Designing a nanobody against a mycobacterial SelB winged-helix domain

The target was a protein from an unclassified Mycobacterium, annotated as containing the fourth winged-helix domain of elongation factor SelB. The sequence used may be just one domain of it. The binding site spanned helices and adjoining loops, and mixed charged side chains with nonpolar ones.

Target sequence: MPQRLERHARRDVVLARPLPARVDKAVRAIEEWLAAEPFRAPEAAELADLKLGPRELAAAVRAGRLARIADGVVLGPDAFDRAADVLAKLPQPFTVSEARRALGTTRRVAVPLLERLDDRRVTRRAGDGTRTMV

Starting nanobody: QVQLVESGGGLVQAGGSLRLSCAASGSDGPIISMGWYRQAPGKQREVVATSTLQVYIYYADSVKGRFTISRDNDKNTVDLQMNNLKPEDTADYYCRATYFEDEDTLAYYWGQGTQVTVSS

Residues are numbered sequentially along each chain, without an antibody numbering scheme. All structures and outcomes here came from computation, and no affinity was measured. Each mutant was compared with the parent sequence, meaning the best design up to that point.

The first mutant changed tyrosine 108 to alanine in CDR3, the nanobody's third binding loop. The tyrosine had rested against the target's Arg40 and hydrogen-bonded to it. Predicted binding was weaker, and the change was dropped. The mutant could not be placed reliably on the target, so its contacts were unknown. A methyl group probably left too little to engage the arginine.

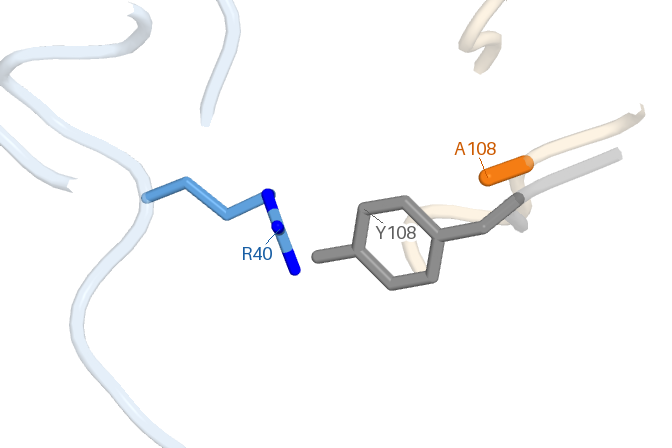
Tyrosine 108 to alanine beside the target's Arg40, with the old side chain in gray, the new one in orange and target residues in blue. Throughout, dashed lines are the polar contacts of just the one model drawn; a bond that most other predictions lack is treated as absent in the text.

In CDR1, proline 30 was changed to isoleucine. The proline had only grazed the target's Arg101. Predicted binding was essentially unchanged, and the parent sequence stayed. Isoleucine grazed the same arginine, suggesting that this position lay at the margin of the interface. A new salt bridge between the binder's Glu103 and the target's Arg107 brought no evident benefit.

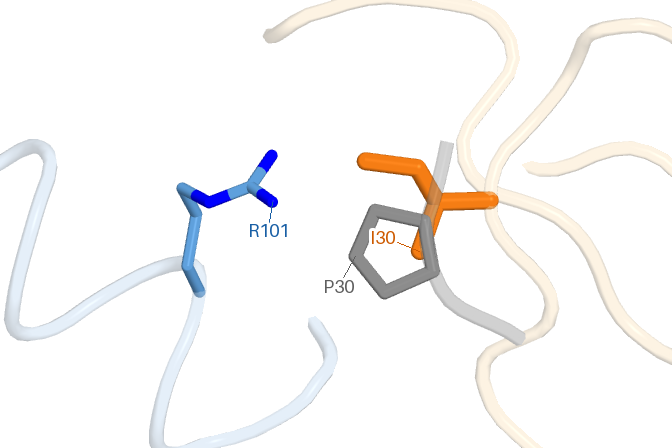
Proline 30 to isoleucine, shown with the target's Arg101.

Also in CDR1, isoleucine 32, which lay against the target's Gly104, was changed to alanine. This mutant was a better predicted binder and became the parent sequence. Alanine hardly reached Gly104, but the binder's Val47 now met the target's Ala36, and its Val55 met the target's Lys89. The binder's Thr52 lost a hydrogen bond to the backbone of Ala36. Removing bulk opposite the glycine may have let the nanobody settle more comfortably.

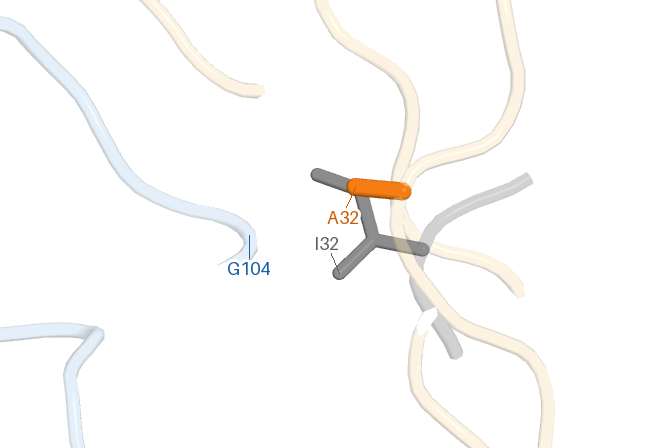
Isoleucine 32 to alanine, shown with the target's Gly104.

The next mutant changed phenylalanine 100 to glycine in CDR3, where the ring had covered the target's Arg101 and Gly104. The predicted effect was negative, so phenylalanine stayed. Glycine made no lasting contact with the target, although the binder's Ala32 now leaned on Gly104. The likely costs were lost buried surface and a more flexible loop.

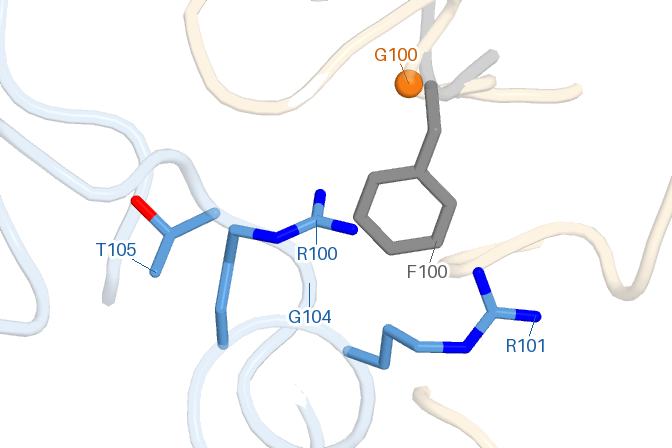
Phenylalanine 100 to glycine, shown with the target's Arg100, Arg101, Gly104 and Thr105.

Alanine 32 was then changed to proline, together with glutamate 103 to aspartate in CDR3. The alanine had lightly touched the target's Gly104. The glutamate had lain along the target's Arg100 and Arg107, with a hydrogen bond from its backbone to that of Arg107. The pair was predicted to destabilize the complex greatly and was discarded. No dependable binding arrangement emerged. Proline restricts the backbone and aspartate has less reach than glutamate, so either could have been responsible.

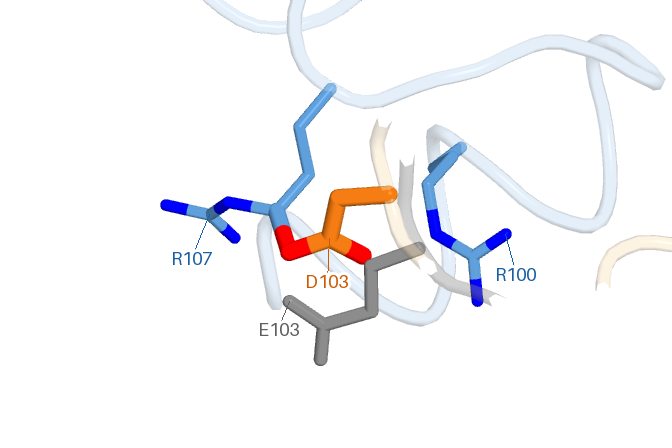
Glutamate 103 to aspartate, shown with the target's Arg100 and Arg107.

In CDR2, valine 55 was changed to glutamate. The valine had sat against the target's Lys89 and formed a backbone hydrogen bond with it. Predicted binding was stronger, and the glutamate entered the parent sequence, although it had no persistent target contact. The binder's Gln54 gained contact with the target's Val86, while the binder's Tyr56 lost its hydrogen bond to the target's Arg82. These contacts did not clearly explain the gain.

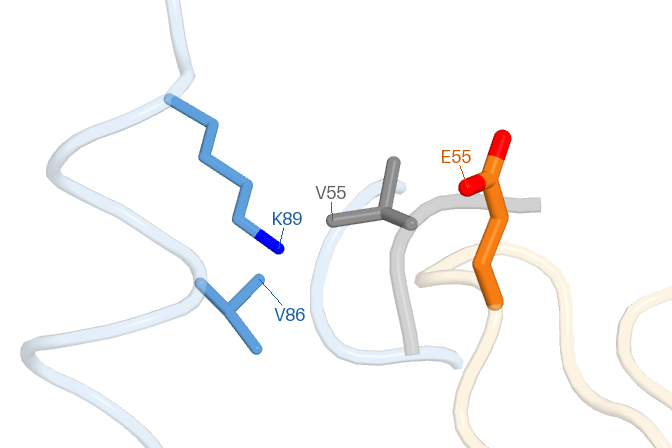
Valine 55 to glutamate, shown with the target's Val86 and Lys89.

Another mutant combined glutamine 54 to leucine in CDR2 with phenylalanine 100 to tyrosine. The glutamine had touched the target's Val86, and the phenylalanine the target's Arg101 and Gly104. This was a much poorer predicted binder, and neither change was kept. Leucine lay against the target's Ala102 instead. Tyrosine stayed on Gly104 and hydrogen-bonded to the backbone of the target's Arg100 and Thr105, while the binder's Leu106 lost contact with Thr105. This mutant alone could not show which change did the harm.

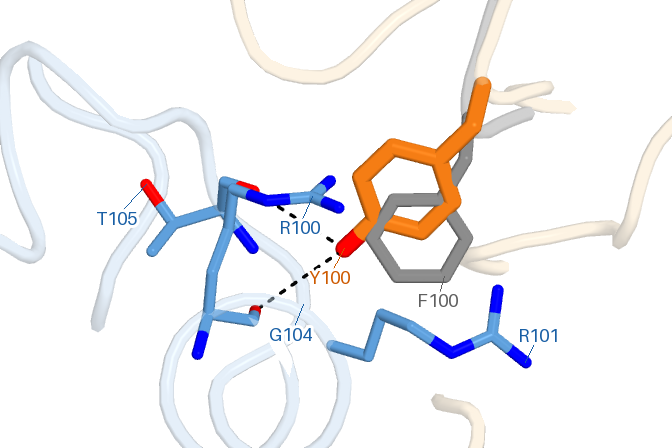
Phenylalanine 100 to tyrosine, shown with the target's Arg100, Arg101, Gly104 and Thr105.

Phenylalanine 100 to tyrosine was then made by itself, again replacing the ring that covered the target's Arg101 and Gly104. Predicted binding was far weaker, and the parent sequence stood. Tyrosine made the same backbone hydrogen bonds and rested on the target's Thr105. The binder's Leu106 again lost Thr105, and its Tyr56 lost a hydrogen bond to the backbone of the target's Ala35. In this parent sequence, accommodating the hydroxyl seemed to disturb other contacts, enough to cause a large loss without the leucine at position 54.

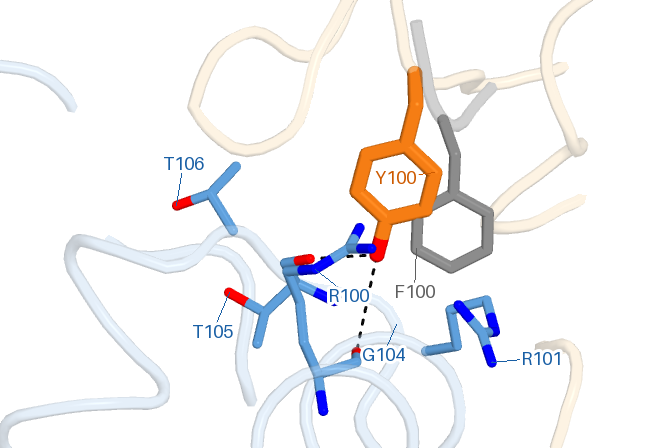
Phenylalanine 100 to tyrosine as a single change, shown with the target's Arg100, Arg101, Gly104, Thr105 and Thr106.

Tyrosine 58 to lysine in CDR2 was paired with leucine 106 to isoleucine in CDR3. The tyrosine had covered the target's Ala35 and Ala36, and the leucine the target's Thr105 and Thr106. The predicted effect was strongly negative, and both were dropped. Each new residue kept those same partners. The binder's Thr50 lost its hydrogen bond to the backbone of Ala36, while its Ala32, Ser33 and Gln54 gained contacts. Lysine may have covered the alanines less well than a ring, or isoleucine may have fitted awkwardly, but the contacts did not settle the matter.

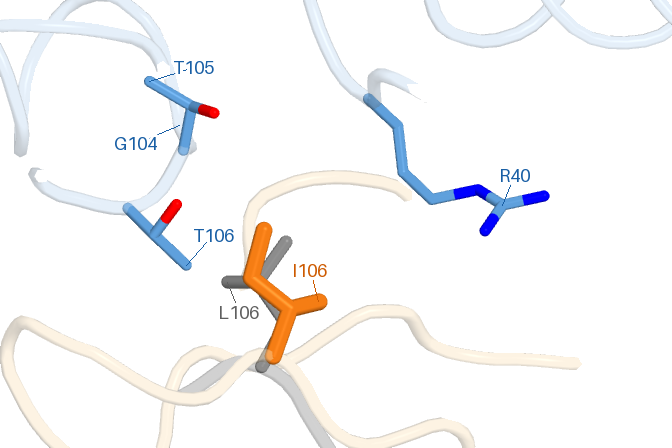
Leucine 106 to isoleucine, shown with the target's Arg40, Gly104, Thr105 and Thr106.

Within CDR3, arginine 96 was changed to tyrosine and tyrosine 108 to phenylalanine. The arginine had sat near the like charge of the target's Arg40, and the tyrosine had touched and hydrogen-bonded to Arg40. The mutant was a poorer predicted binder and was set aside. The new Tyr96 met the target's Glu37 and hydrogen-bonded to it, while the binder's Thr98 lost its own bond to Glu37. Phe108 only brushed Arg40. Losing polar contacts may have outweighed any relief of charge repulsion, though the two changes were not separated.

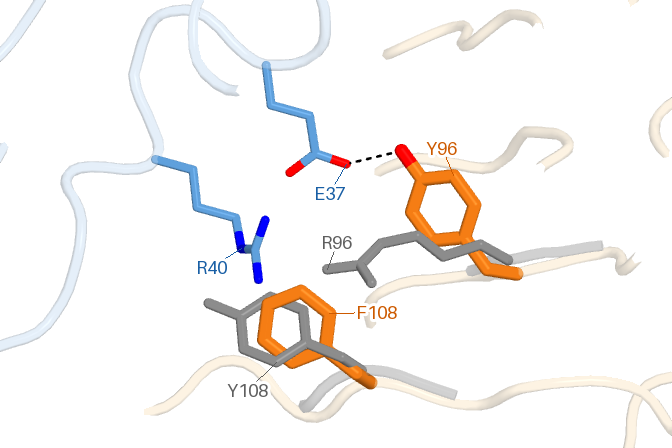
Arginine 96 to tyrosine and tyrosine 108 to phenylalanine, shown with the target's Glu37 and Arg40.

Threonine 98, the CDR3 residue hydrogen-bonded to the target's Glu37, was changed to serine. This was predicted to destabilize the complex severely, so threonine remained. Serine kept a hydroxyl yet scarcely reached Glu37. The binder's Gln54 and Tyr56 also lost close contact with the target's Val86 and Arg82, respectively. Threonine's methyl group may have helped hold the side chain and its loop in position.

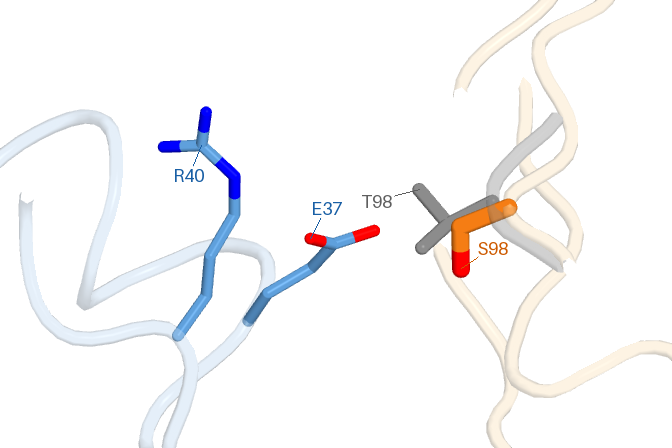
Threonine 98 to serine, shown with the target's Glu37 and Arg40.

The following mutant changed leucine 53 to glycine in CDR2 and tyrosine 108 to aspartate. The leucine had made glancing contact with the target's Arg101, and the tyrosine had lain against the target's Arg40 with a hydrogen bond. Predicted binding was much stronger, and both changes joined the parent sequence. Asp108 formed a salt bridge with Arg40, and Gly53 skimmed the target from Arg101 to Gly104. The binder's Gln54 left the target's Val86 and bonded backbone to backbone with the target's Ala102. The binder's Glu55 formed a salt bridge with the target's Lys89, and its Ala32 settled against Gly104, while its Ser33 and Thr98 lost hydrogen bonds to the target's Glu37. Charge pairing at Arg40 and a closer approach by CDR2 were both plausible causes, and neither was isolated.

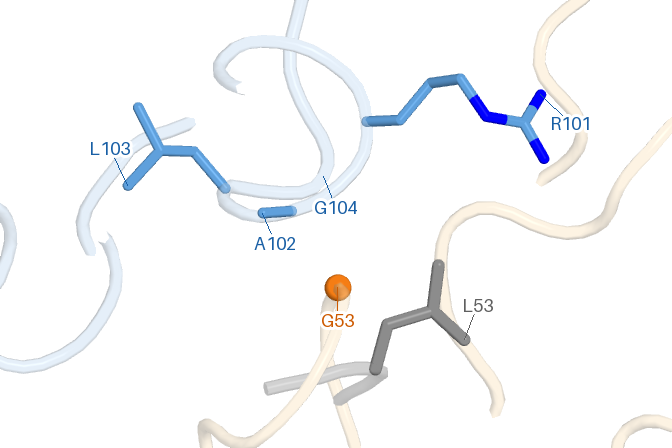
Leucine 53 to glycine, shown with the target's Arg101, Ala102, Leu103 and Gly104.

Glutamate 55, now paired with the target's Lys89, was changed back to valine. The predicted effect was neutral, and glutamate was retained. Valine lay against the target's Val86 and Lys89, so nonpolar contact may have compensated for the salt bridge. The earlier advantage of glutamate apparently depended on the surrounding sequence.

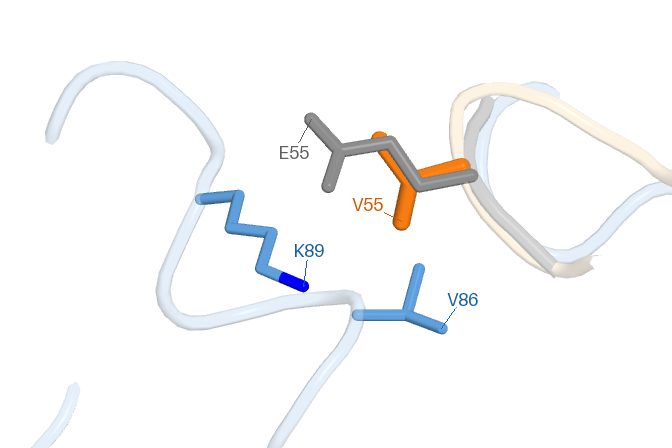
Glutamate 55 to valine, shown with the target's Val86 and Lys89.

Tyrosine 56 to isoleucine in CDR2 was combined with phenylalanine 100 to tyrosine. Tyr56 had touched the target's Pro38 and Arg82 and hydrogen-bonded to Arg82 and the backbone of Ala35. Phe100 had covered the target's Arg101 and Gly104. The pair was predicted to stabilize the complex and was carried forward. Ile56 nestled among the target's Pro38, Phe39, Val86 and Leu103. Tyr100 again rested on the target's Thr105 and bonded to the backbone of Arg100 and Thr105. The binder's Thr52 replaced its Ala32 against Gly104, and its Glu55 lost the salt bridge. Isoleucine's fit to this hydrophobic patch was an appealing explanation, since Tyr100 had been harmful before. However, isoleucine was never tried alone, and the altered CDR2 might also have made Tyr100 easier to accommodate.

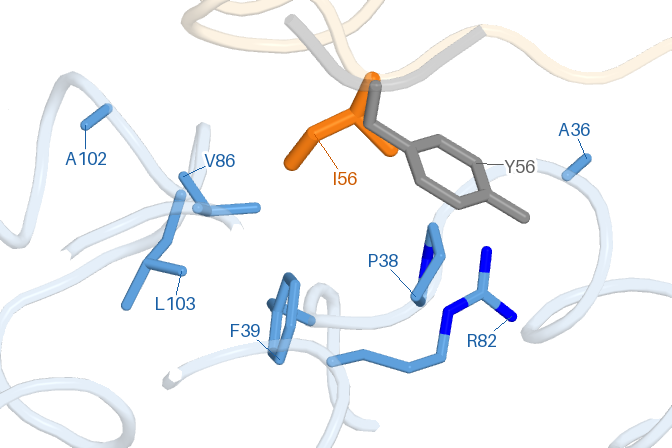
Tyrosine 56 to isoleucine, shown with the target's Ala36, Pro38, Phe39, Arg82, Val86, Ala102 and Leu103.

Tyrosine 58, still covering the target's Ala35 and Ala36, was changed to glutamate. Predicted binding was weaker, and tyrosine was kept. Glutamate left the alanines, touched the target's Pro38 and formed a salt bridge with the target's Arg82. The binder's Thr50, Glu55 and Asp104 also gained contacts. Together with the earlier lysine mutant, this suggested that a ring over the alanines was worth more than either charge.

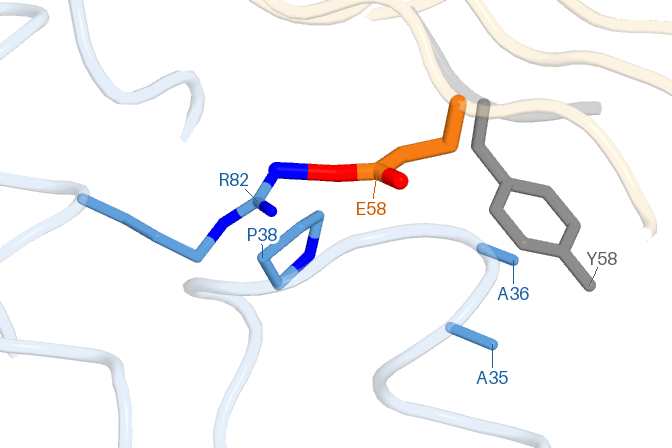
Tyrosine 58 to glutamate, shown with the target's Ala35, Ala36, Pro38 and Arg82.

The best design overall carried Ala32, Gly53, Glu55, Ile56, Tyr100 and Asp108. It was a far better predicted binder than the starting nanobody, and its interface was modelled with confidence.

Final nanobody: QVQLVESGGGLVQAGGSLRLSCAASGSDGPIASMGWYRQAPGKQREVVATSTGQEIIYYADSVKGRFTISRDNDKNTVDLQMNNLKPEDTADYYCRATYYEDEDTLADYWGQGTQVTVSS

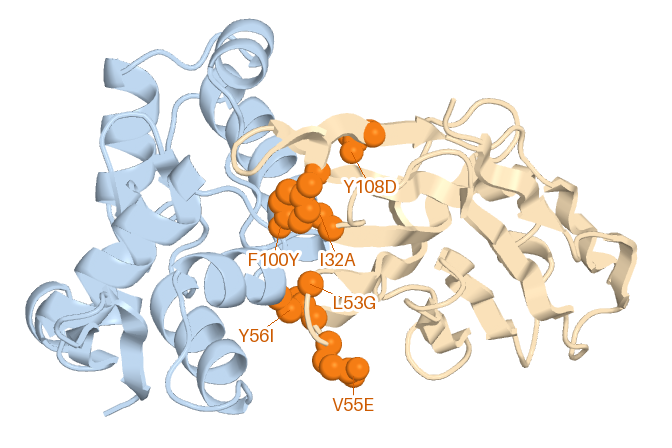
The whole final complex, with the target in pale blue, the binder in pale orange and side chains that differ from the start as orange spheres.

Taken together, the predictions favored a binder whose CDR2 covered the target's nonpolar surface. That meant tyrosine at position 58 over the target's Ala35 and Ala36, and a branched hydrophobic residue at 56 against the target's Pro38, Phe39, Val86 and Leu103. Small residues at binder positions 32 and 53 were favored near the target's Gly104, while the binder's Thr50 and Gln54 bonded to target backbone. The evidence for positions 53, 56 and 108 rested partly or wholly on paired changes.

In CDR3, the predictions favored a polar partner for the target's Arg40 at position 108, with aspartate in the best design, and threonine at 98. The binder's Arg96 and Glu103 ended in salt bridges with the target's Glu37 and Arg107, respectively, and its Leu106 lay against the target's Arg40 and Thr106. Position 100 called for an aromatic ring, with tyrosine succeeding only alongside Ile56 in the later parent sequence. The predictions argued against glycine at 100, alanine at 108, serine at 98 and charge at 58, and a new hydrogen bond or salt bridge was not by itself a sign of stronger predicted binding.